The flagellar protein FliT from Paenibacillus presents a long helical surface of mixed chemistry. Leucines, isoleucines and phenylalanine offer nonpolar patches to bury, but between them lie glutamines and charged side chains, which give up water only at a cost. A minibinder has to cover the patches while accommodating these polar groups. In this study, every structure and every verdict on binding came from computation, not measurement.

Target sequence: MVSVHEMQLLEQLLDVTKQISMLVFDQEESLEQLTILQATQDELREQLDQLGFSAQTADASAKAIIAECFQLEQSIQKRLQLEQNMIKAEINKLQAGNLMKNRYQQAYSQVEGYFIDNKK

Starting binder, 86 residues: DSSFFEFISYAYAIASNIDFELDKQLEEQIEKVKEEGEDDEEKEEEIRRLLLRLEVLKIWRNRKLFLAILEFLLLQIEEEEEEEED

Here is the predicted structure of the unmutated complex.
Amino acid sequence: MVSVHEMQLLEQLLDVTKQISMLVFDQEESLEQLTILQATQDELREQLDQLGFSAQTADASAKAIIAECFQLEQSIQKRLQLEQNMIKAEINKLQAGNLMKNRYQQAYSQVEGYFIDNKK
Amino acid sequence: DSSFFEFISYAYAIASNIDFELDKQLEEQIEKVKEEGEDDEEKEEEIRRLLLRLEVLKIWRNRKLFLAILEFLLLQIEEEEEEEED
């Protein structure tokens, strides 16, 4: 059996998860709000843990909330996976460009040192 | 008695140690940007952009872990329902 307080916490958890799912992850304002929402989500989880919430003894309403949170989190994960893939591609491009710059700078430094020695 | 979220906290700790390579590569790029070029608005904007990318990775990891927690809850619910149908 799920207490009224446990059910209120679960409903808040779902609401927070919905708010997270609506954010656009590549904007600074959204990331700041997401940090706040994640802290709220962690607090709600801790309160449920302190109350001794058990999914095995939860009623149908509580189980439905957990399932909806899971579906929302799957959607969030798919969107963030795309963002991670874009970041990985961006870093691969930057690393390739950095290697080319380092090779050019290395060659330029060797030539510069050569000119200094020849002036002697 | 209070063990369900404690068990998931254990899974959380294990999952959180798995994949920091991209974070390290971003941090290295941030340090390169800080050391190169003139200290102007373009440099500051690039650093801010890379820091936002780093924050996205941290968020992604947090969401991935919370998803794992919810998945475990659903598996426990499924096991209970199978036993009751006997």

The starting binder laid its third helix along the site, with its second helix covering one end. Each variant was made from the best design so far, called the baseline, and compared with it. All replacements were in the binder.

## Variant 1: V56K, I59P, R63K, L73Y

All four replacements fell in helix 3. V56 had touched target L31 and I87, I59 target L31, L34 and L80, and L73 target A55 and I66. R63 had hydrogen-bonded to target Q38 and Q41 and paired with E73.

The variant ranked far worse and could not be placed reliably on the target. Proline probably disrupted the helix, and K56 may have put charge into a nonpolar patch, but neither effect was isolated.

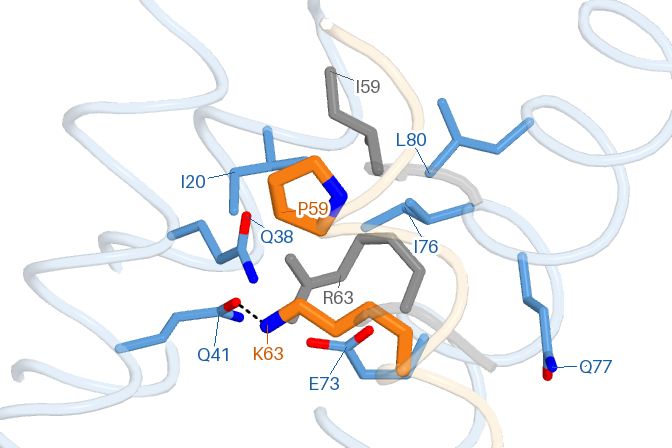
R63K and I59P near target Q38, Q41, E73 and L80, with old side chains gray, new ones orange and target residues blue. Here and below, any dashes link polar atoms that lie close in one sampled model; a bond that most other predictions lack is treated as absent in the text.

## Variant 2: I59G, L73S, Q76S, E81D

Binder I59 and L73 had occupied separate nonpolar patches, Q76 had grazed target Q56, and E81 had formed a salt bridge with target K63.

Predicted affinity fell sharply, and no dependable binding geometry emerged. Lost hydrophobic surface and glycine's poor helix propensity were plausible contributors.

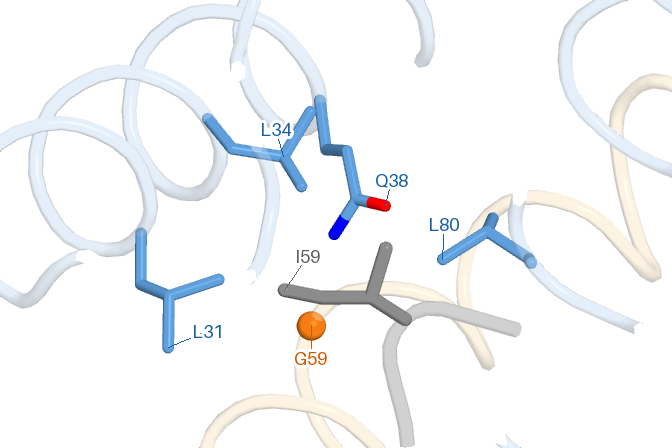
I59G laid onto the earlier pose, beside target L31, L34, Q38 and L80.

## Variant 3: Q29R

In helix 2, Q29 had rested against target L94 and hydrogen-bonded to target N98.

The ranking was essentially unchanged, and the baseline stood. Arginine kept the L94 contact without the hydrogen bond, suggesting that this peripheral bond contributed little.

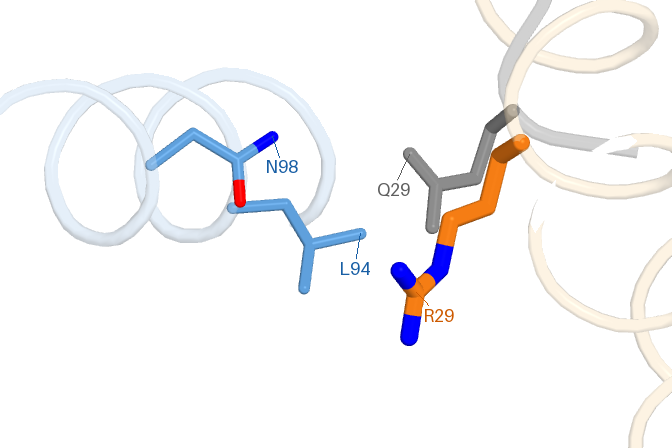
Q29R beside target L94 and N98.

## Variant 4: R63E

This replacement reversed a charge at the middle of helix 3. Besides its polar links to target Q38, Q41 and E73, R63 had lain against target I20, I76 and L80.

The variant ranked better and became the baseline. Glutamate retained contact with target Q38, I76 and L80, although it sat near the like charge of E73. Binder N62 and the I59 backbone both gained hydrogen bonds to target Q38. The shorter side chain may have let the helix seat better, outweighing the lost salt bridge.

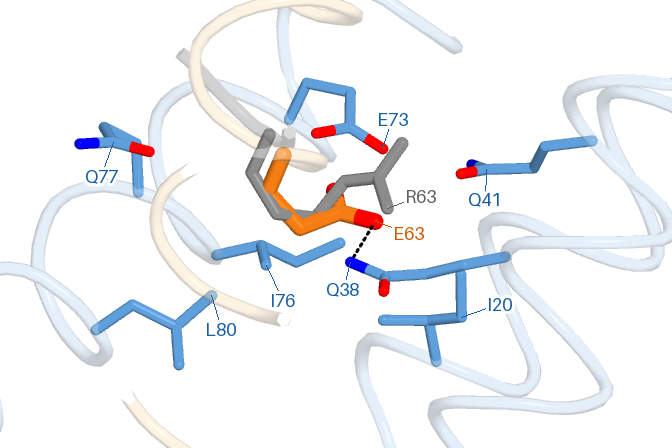
R63E among target Q38, Q41, E73, I76 and L80.

## Variant 5: L50P, E63K, L74H

Binder L50 had only brushed target E90, E63 had bonded to target Q38, and L74 had covered target I66, A67 and F70.

The predicted loss was large, leaving the binder's position uncertain. A proline within helix 3, a long cation at 63 and a more polar residue at 74 could each have contributed.

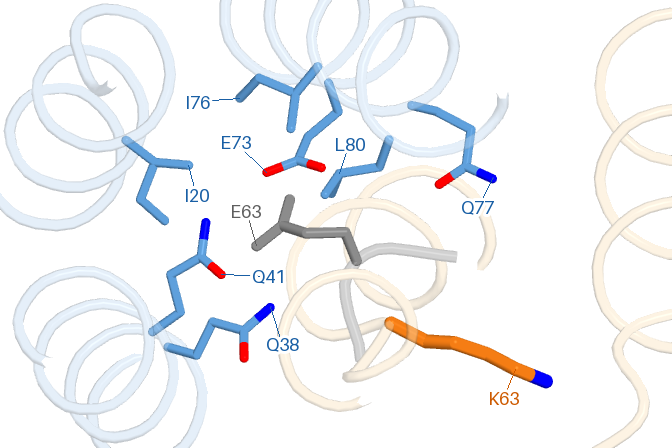
E63K superimposed on the earlier pose, near target Q38, Q41 and E73.

## Variant 6: L70F

Binder L70, in helix 3, had nestled against target C69, F70 and E73.

Predicted affinity held level, so leucine stayed. The ring kept those neighbors and reached target L13, but binder F66 lost its own contact with L13. The added bulk apparently just redistributed the packing.

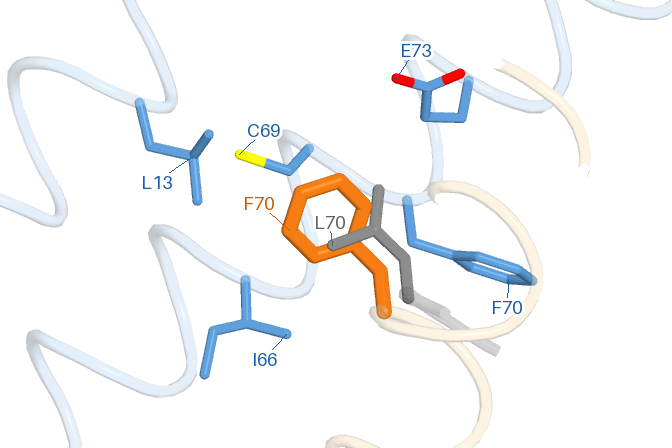
L70F among target L13, C69, F70 and E73.

## Variant 7: E63T, L67V, Q76E

Binder E63 had bonded to target Q38 while lying close to E73. L67 had met target F70, E73, Q74 and Q77, and Q76 had skimmed target A55 and Q56.

The combination was computed to be favorable, and all three were carried forward. T63 settled against target Q77 and L80, V67 kept leucine's neighbors except Q77, and E76 remained marginal. Relief of repulsion from target E73 was a likely factor, though the credit could not be divided.

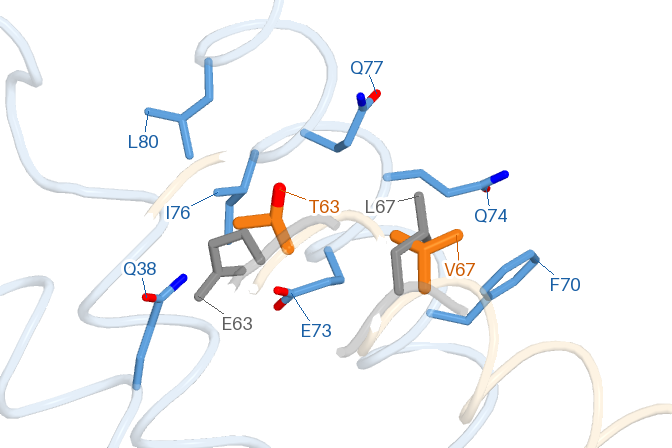
E63T and L67V beside target F70, E73, Q74, Q77 and L80.

## Variant 8: I59A

Binder I59 had spanned target L31, L34, Q38 and L80.

The replacement was computed to be neutral and was not adopted here. Alanine retained only the contact with target L34 and the backbone hydrogen bond to Q38. Either the extra packing was worth little, or alanine's strong helix preference compensated.

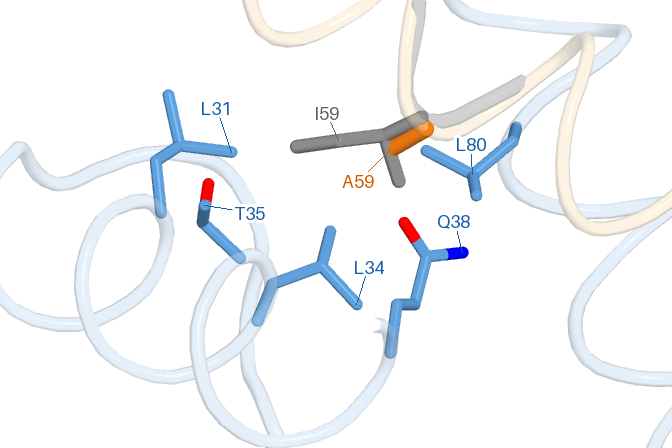
I59A facing target L31, L34, Q38 and L80.

## Variant 9: D19Y, L52M, K64H

Binder D19, in a loop, had no lasting partner. In helix 3, L52 had touched target E28 and L31, and K64 target Q77.

This variant ranked worse. Y19 grazed target Q84, M52 kept the same neighbors, and H64 added a hydrogen bond to Q77. Binder L22, however, lost contact with target I87 and I91, which may have cost more than the additions returned.

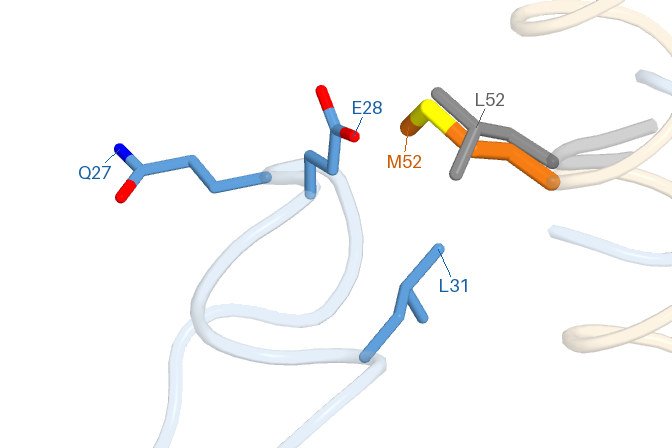
L52M beside target Q27, E28 and L31.

## Variant 10: R53S, N62S, E71I, L74F

Along helix 3, R53 had paired with target E90 and touched I87, while N62 had bonded to target Q38. E71 and L74 had both met target F70, with L74 also covering I66 and A67.

The set was predicted to destabilize the complex severely, and it yielded no trustworthy pose. The serines may have been too short to preserve the polar links, and phenylalanine too bulky for leucine's place.

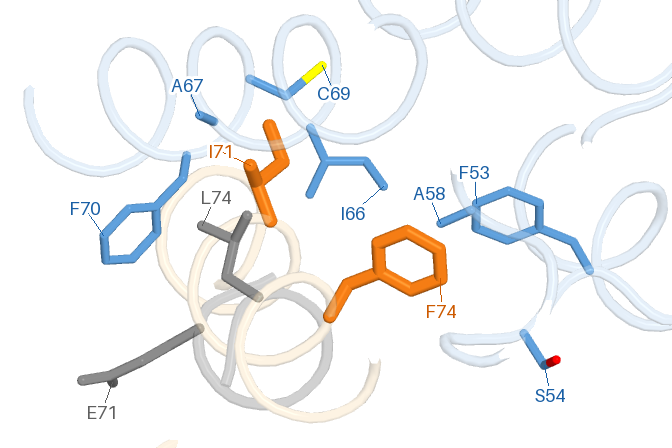
L74F and E71I laid onto the earlier pose, near target I66, A67 and F70.

## Variant 11: E76M

At the edge of the interface, binder E76 had made only glancing contact with target A55.

There was no appreciable predicted gain or loss, and glutamate remained. Methionine lay more fully against A55, but covering so small a patch probably offered little.

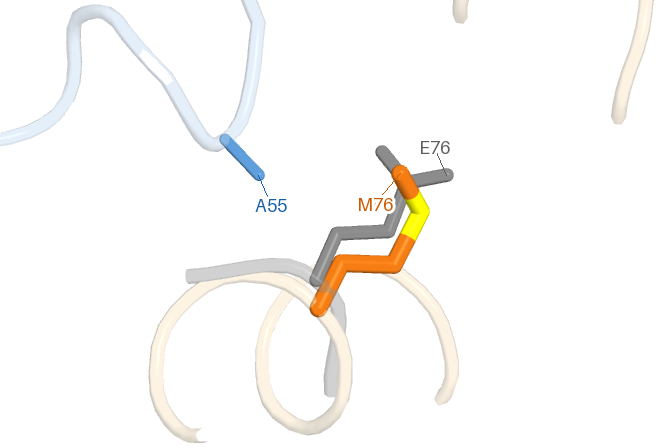
E76M next to target A55.

## Variant 12: N62H

Binder N62 had leaned on target Q38 and hydrogen-bonded to it.

The variant ranked alongside the baseline and was set aside. Histidine bonded to target Q38 and D42 and touched Q41. Such bonds displace bonds to water, which could explain why the richer network made no difference.

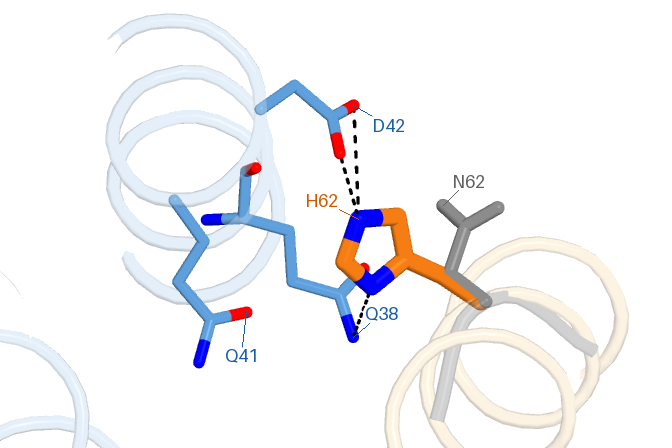
N62H beside target Q38, Q41 and D42.

## Variant 13: T63R

This replacement restored the starting residue where T63 had contacted target Q77 and L80.

Predicted affinity fell steeply. Arginine recovered its salt bridge to target E73 and its hydrogen bonds to Q38 and Q41. Meanwhile binder I59 lost its backbone bond to target Q38, and binder R48 its salt bridge to target E28. Together with variant 4, this suggested that arginine made its own contacts at the expense of the fit of the whole helix.

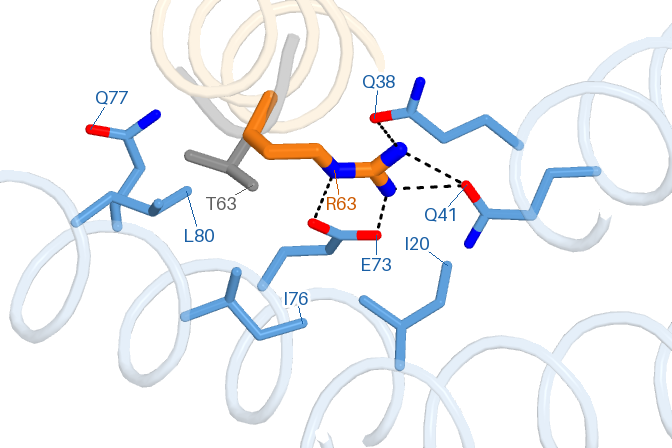
T63R among target Q38, Q41, E73, Q77 and L80.

## Variant 14: Q29V, R48Y, V67Y, E80Q

Binder Q29 had touched target L94, and R48 had paired with target E28. V67 had met target F70, E73 and Q74, and E80 target A55 and Q56.

The combination was computed to be strongly unfavorable. Yet every position stayed in contact: Y48 hydrogen-bonded to target E28, Q80 bonded to the backbone of target Q56, and Y67 reached target Q77. The salt bridge vanished, binder L22 and L26 left target I87, and binder W60 lost its bond to target Q81. The larger side chains may have shifted the binder.

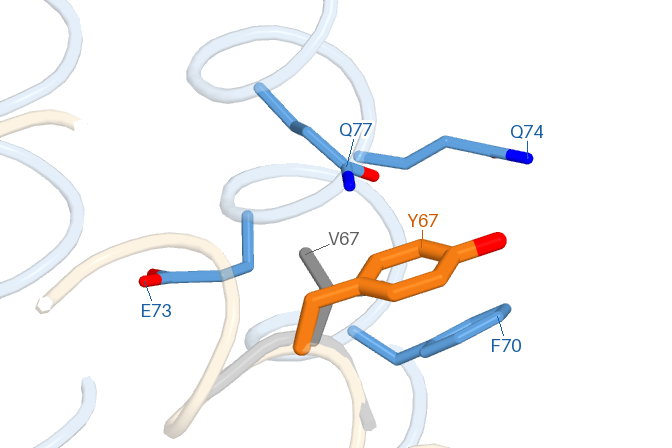
V67Y against target F70, E73, Q74 and Q77.

## Variant 15: L22Q

In helix 2, L22 had lain across target Q84, I87, K88 and I91.

Predicted affinity scarcely moved, and leucine was retained. Glutamine kept the I91 contact and hydrogen-bonded to Q84, perhaps offsetting the lost packing. Binder L22 and L26 both parted from target I87 here too, so that loss alone was unlikely to explain variants 9 and 14.

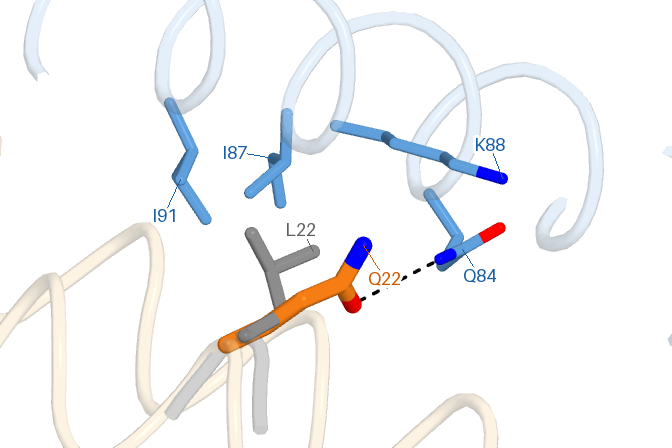
L22Q beside target Q84, I87, K88 and I91.

## Variant 16: D1S, F4Y, I59A, L73V

At the binder's N-terminus, D1 had lacked a steady partner, and F4 in helix 1 had brushed target D49, F53 and S54. I59 had spanned target L31, L34, Q38 and L80, and L73 had touched target F53 and I66.

Predicted affinity rose, and all four entered the baseline. S1 met target Q50, Y4 rested on target S54, and the backbones of binder Y4 and E6 bonded to target D49. The smaller A59 and V73 still reached target L34 and I66, respectively. Since I59A alone had been neutral, the N-terminal bonds offered a plausible, though unisolated, explanation: the free backbone amides at a helix's start suit a carboxylate.

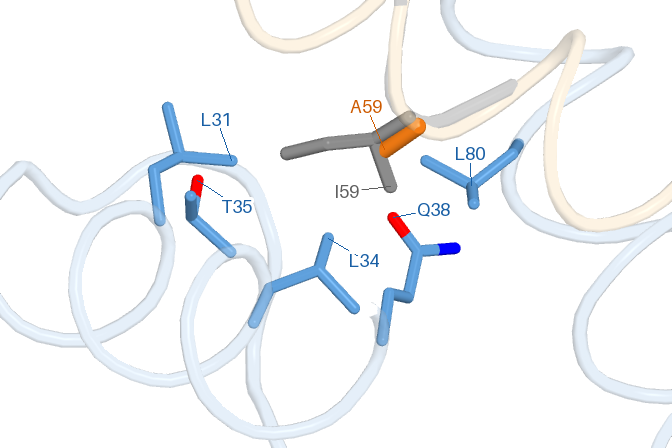
I59A near target L31, L34, T35, Q38 and L80.

## Variant 17: N62Q, V73A, L74A, E81K

Binder N62 had bonded to target Q38, and E81 had paired with target K63. V73 and L74 had shared target I66, with L74 extending over A67 and F70.

The result was a predicted loss. Q62 touched target Q38 without bonding, A73 hardly reached the surface, and A74 and K81 had no stable partners. Removing nonpolar cover along with the salt bridge probably loosened this end of helix 3.

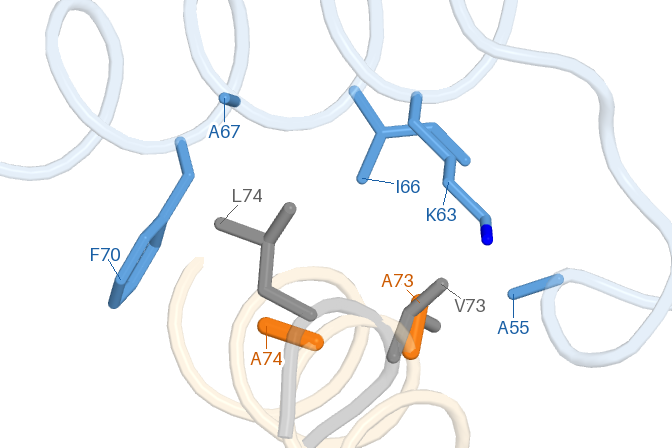
L74A and V73A opposite target A55, I66, A67 and F70.

## Variant 18: Y4M, R53F, W60Y

Binder Y4 had bonded through its backbone to target D49, and R53 had paired with target E90. W60 had covered target L80, Q81 and Q84, with a hydrogen bond to Q81.

The replacements were predicted to destabilize the complex. All three new residues still touched the target, but those polar links disappeared. New ones, from binder S3 to target D49 and binder R49 to target E90, apparently did not compensate.

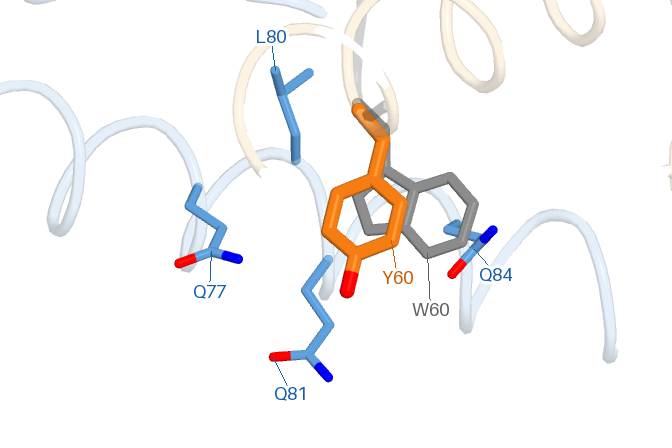
W60Y against target Q77, L80, Q81 and Q84.

## The resulting design

Variant 16 was the best overall and ranked far better than the start. It carried D1S, F4Y, I59A, R63T, L67V, L73V and Q76E.

Final sequence: SSSYFEFISYAYAIASNIDFELDKQLEEQIEKVKEEGEDDEEKEEEIRRLLLRLEVLKAWRNTKLFVAILEFVLLEIEEEEEEEED

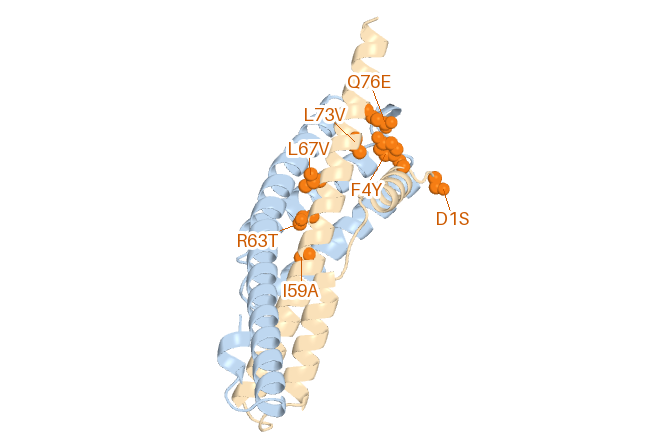
The final complex, with the target pale blue, the binder pale orange and side chains that differ from the start as orange spheres.

The predictions favored an unbroken helix 3 with a largely nonpolar face. Binder L52, V56 and L57 covered the region of target L31 and I87, and W60 lay over target L80. Farther along, F66, L70 and L74 covered the stretch around target L13, I66 and F70. Helix 2 added contacts near target I91.

At the center, the preference was for compact side chains. The clearest evidence concerned binder position 63, where both threonine and glutamate ranked above arginine. Alanine sufficed at 59, and valine at 67 and 73. The favored design also had salt bridges from binder R53 to target E90 and from binder E81 to target K63, along with backbone hydrogen bonds to target Q38 and D49, though their separate contributions were not established.

The predictions argued most directly against arginine at 63. Combined replacements also cautioned against lysine there, proline or glycine in helix 3, a large ring at 67, and giving up binder R53, L74 or E81. Extra contacts at 62, 70 or 76 brought no predicted gain, suggesting that this surface rewarded a well-seated helix more than the reach of any single side chain.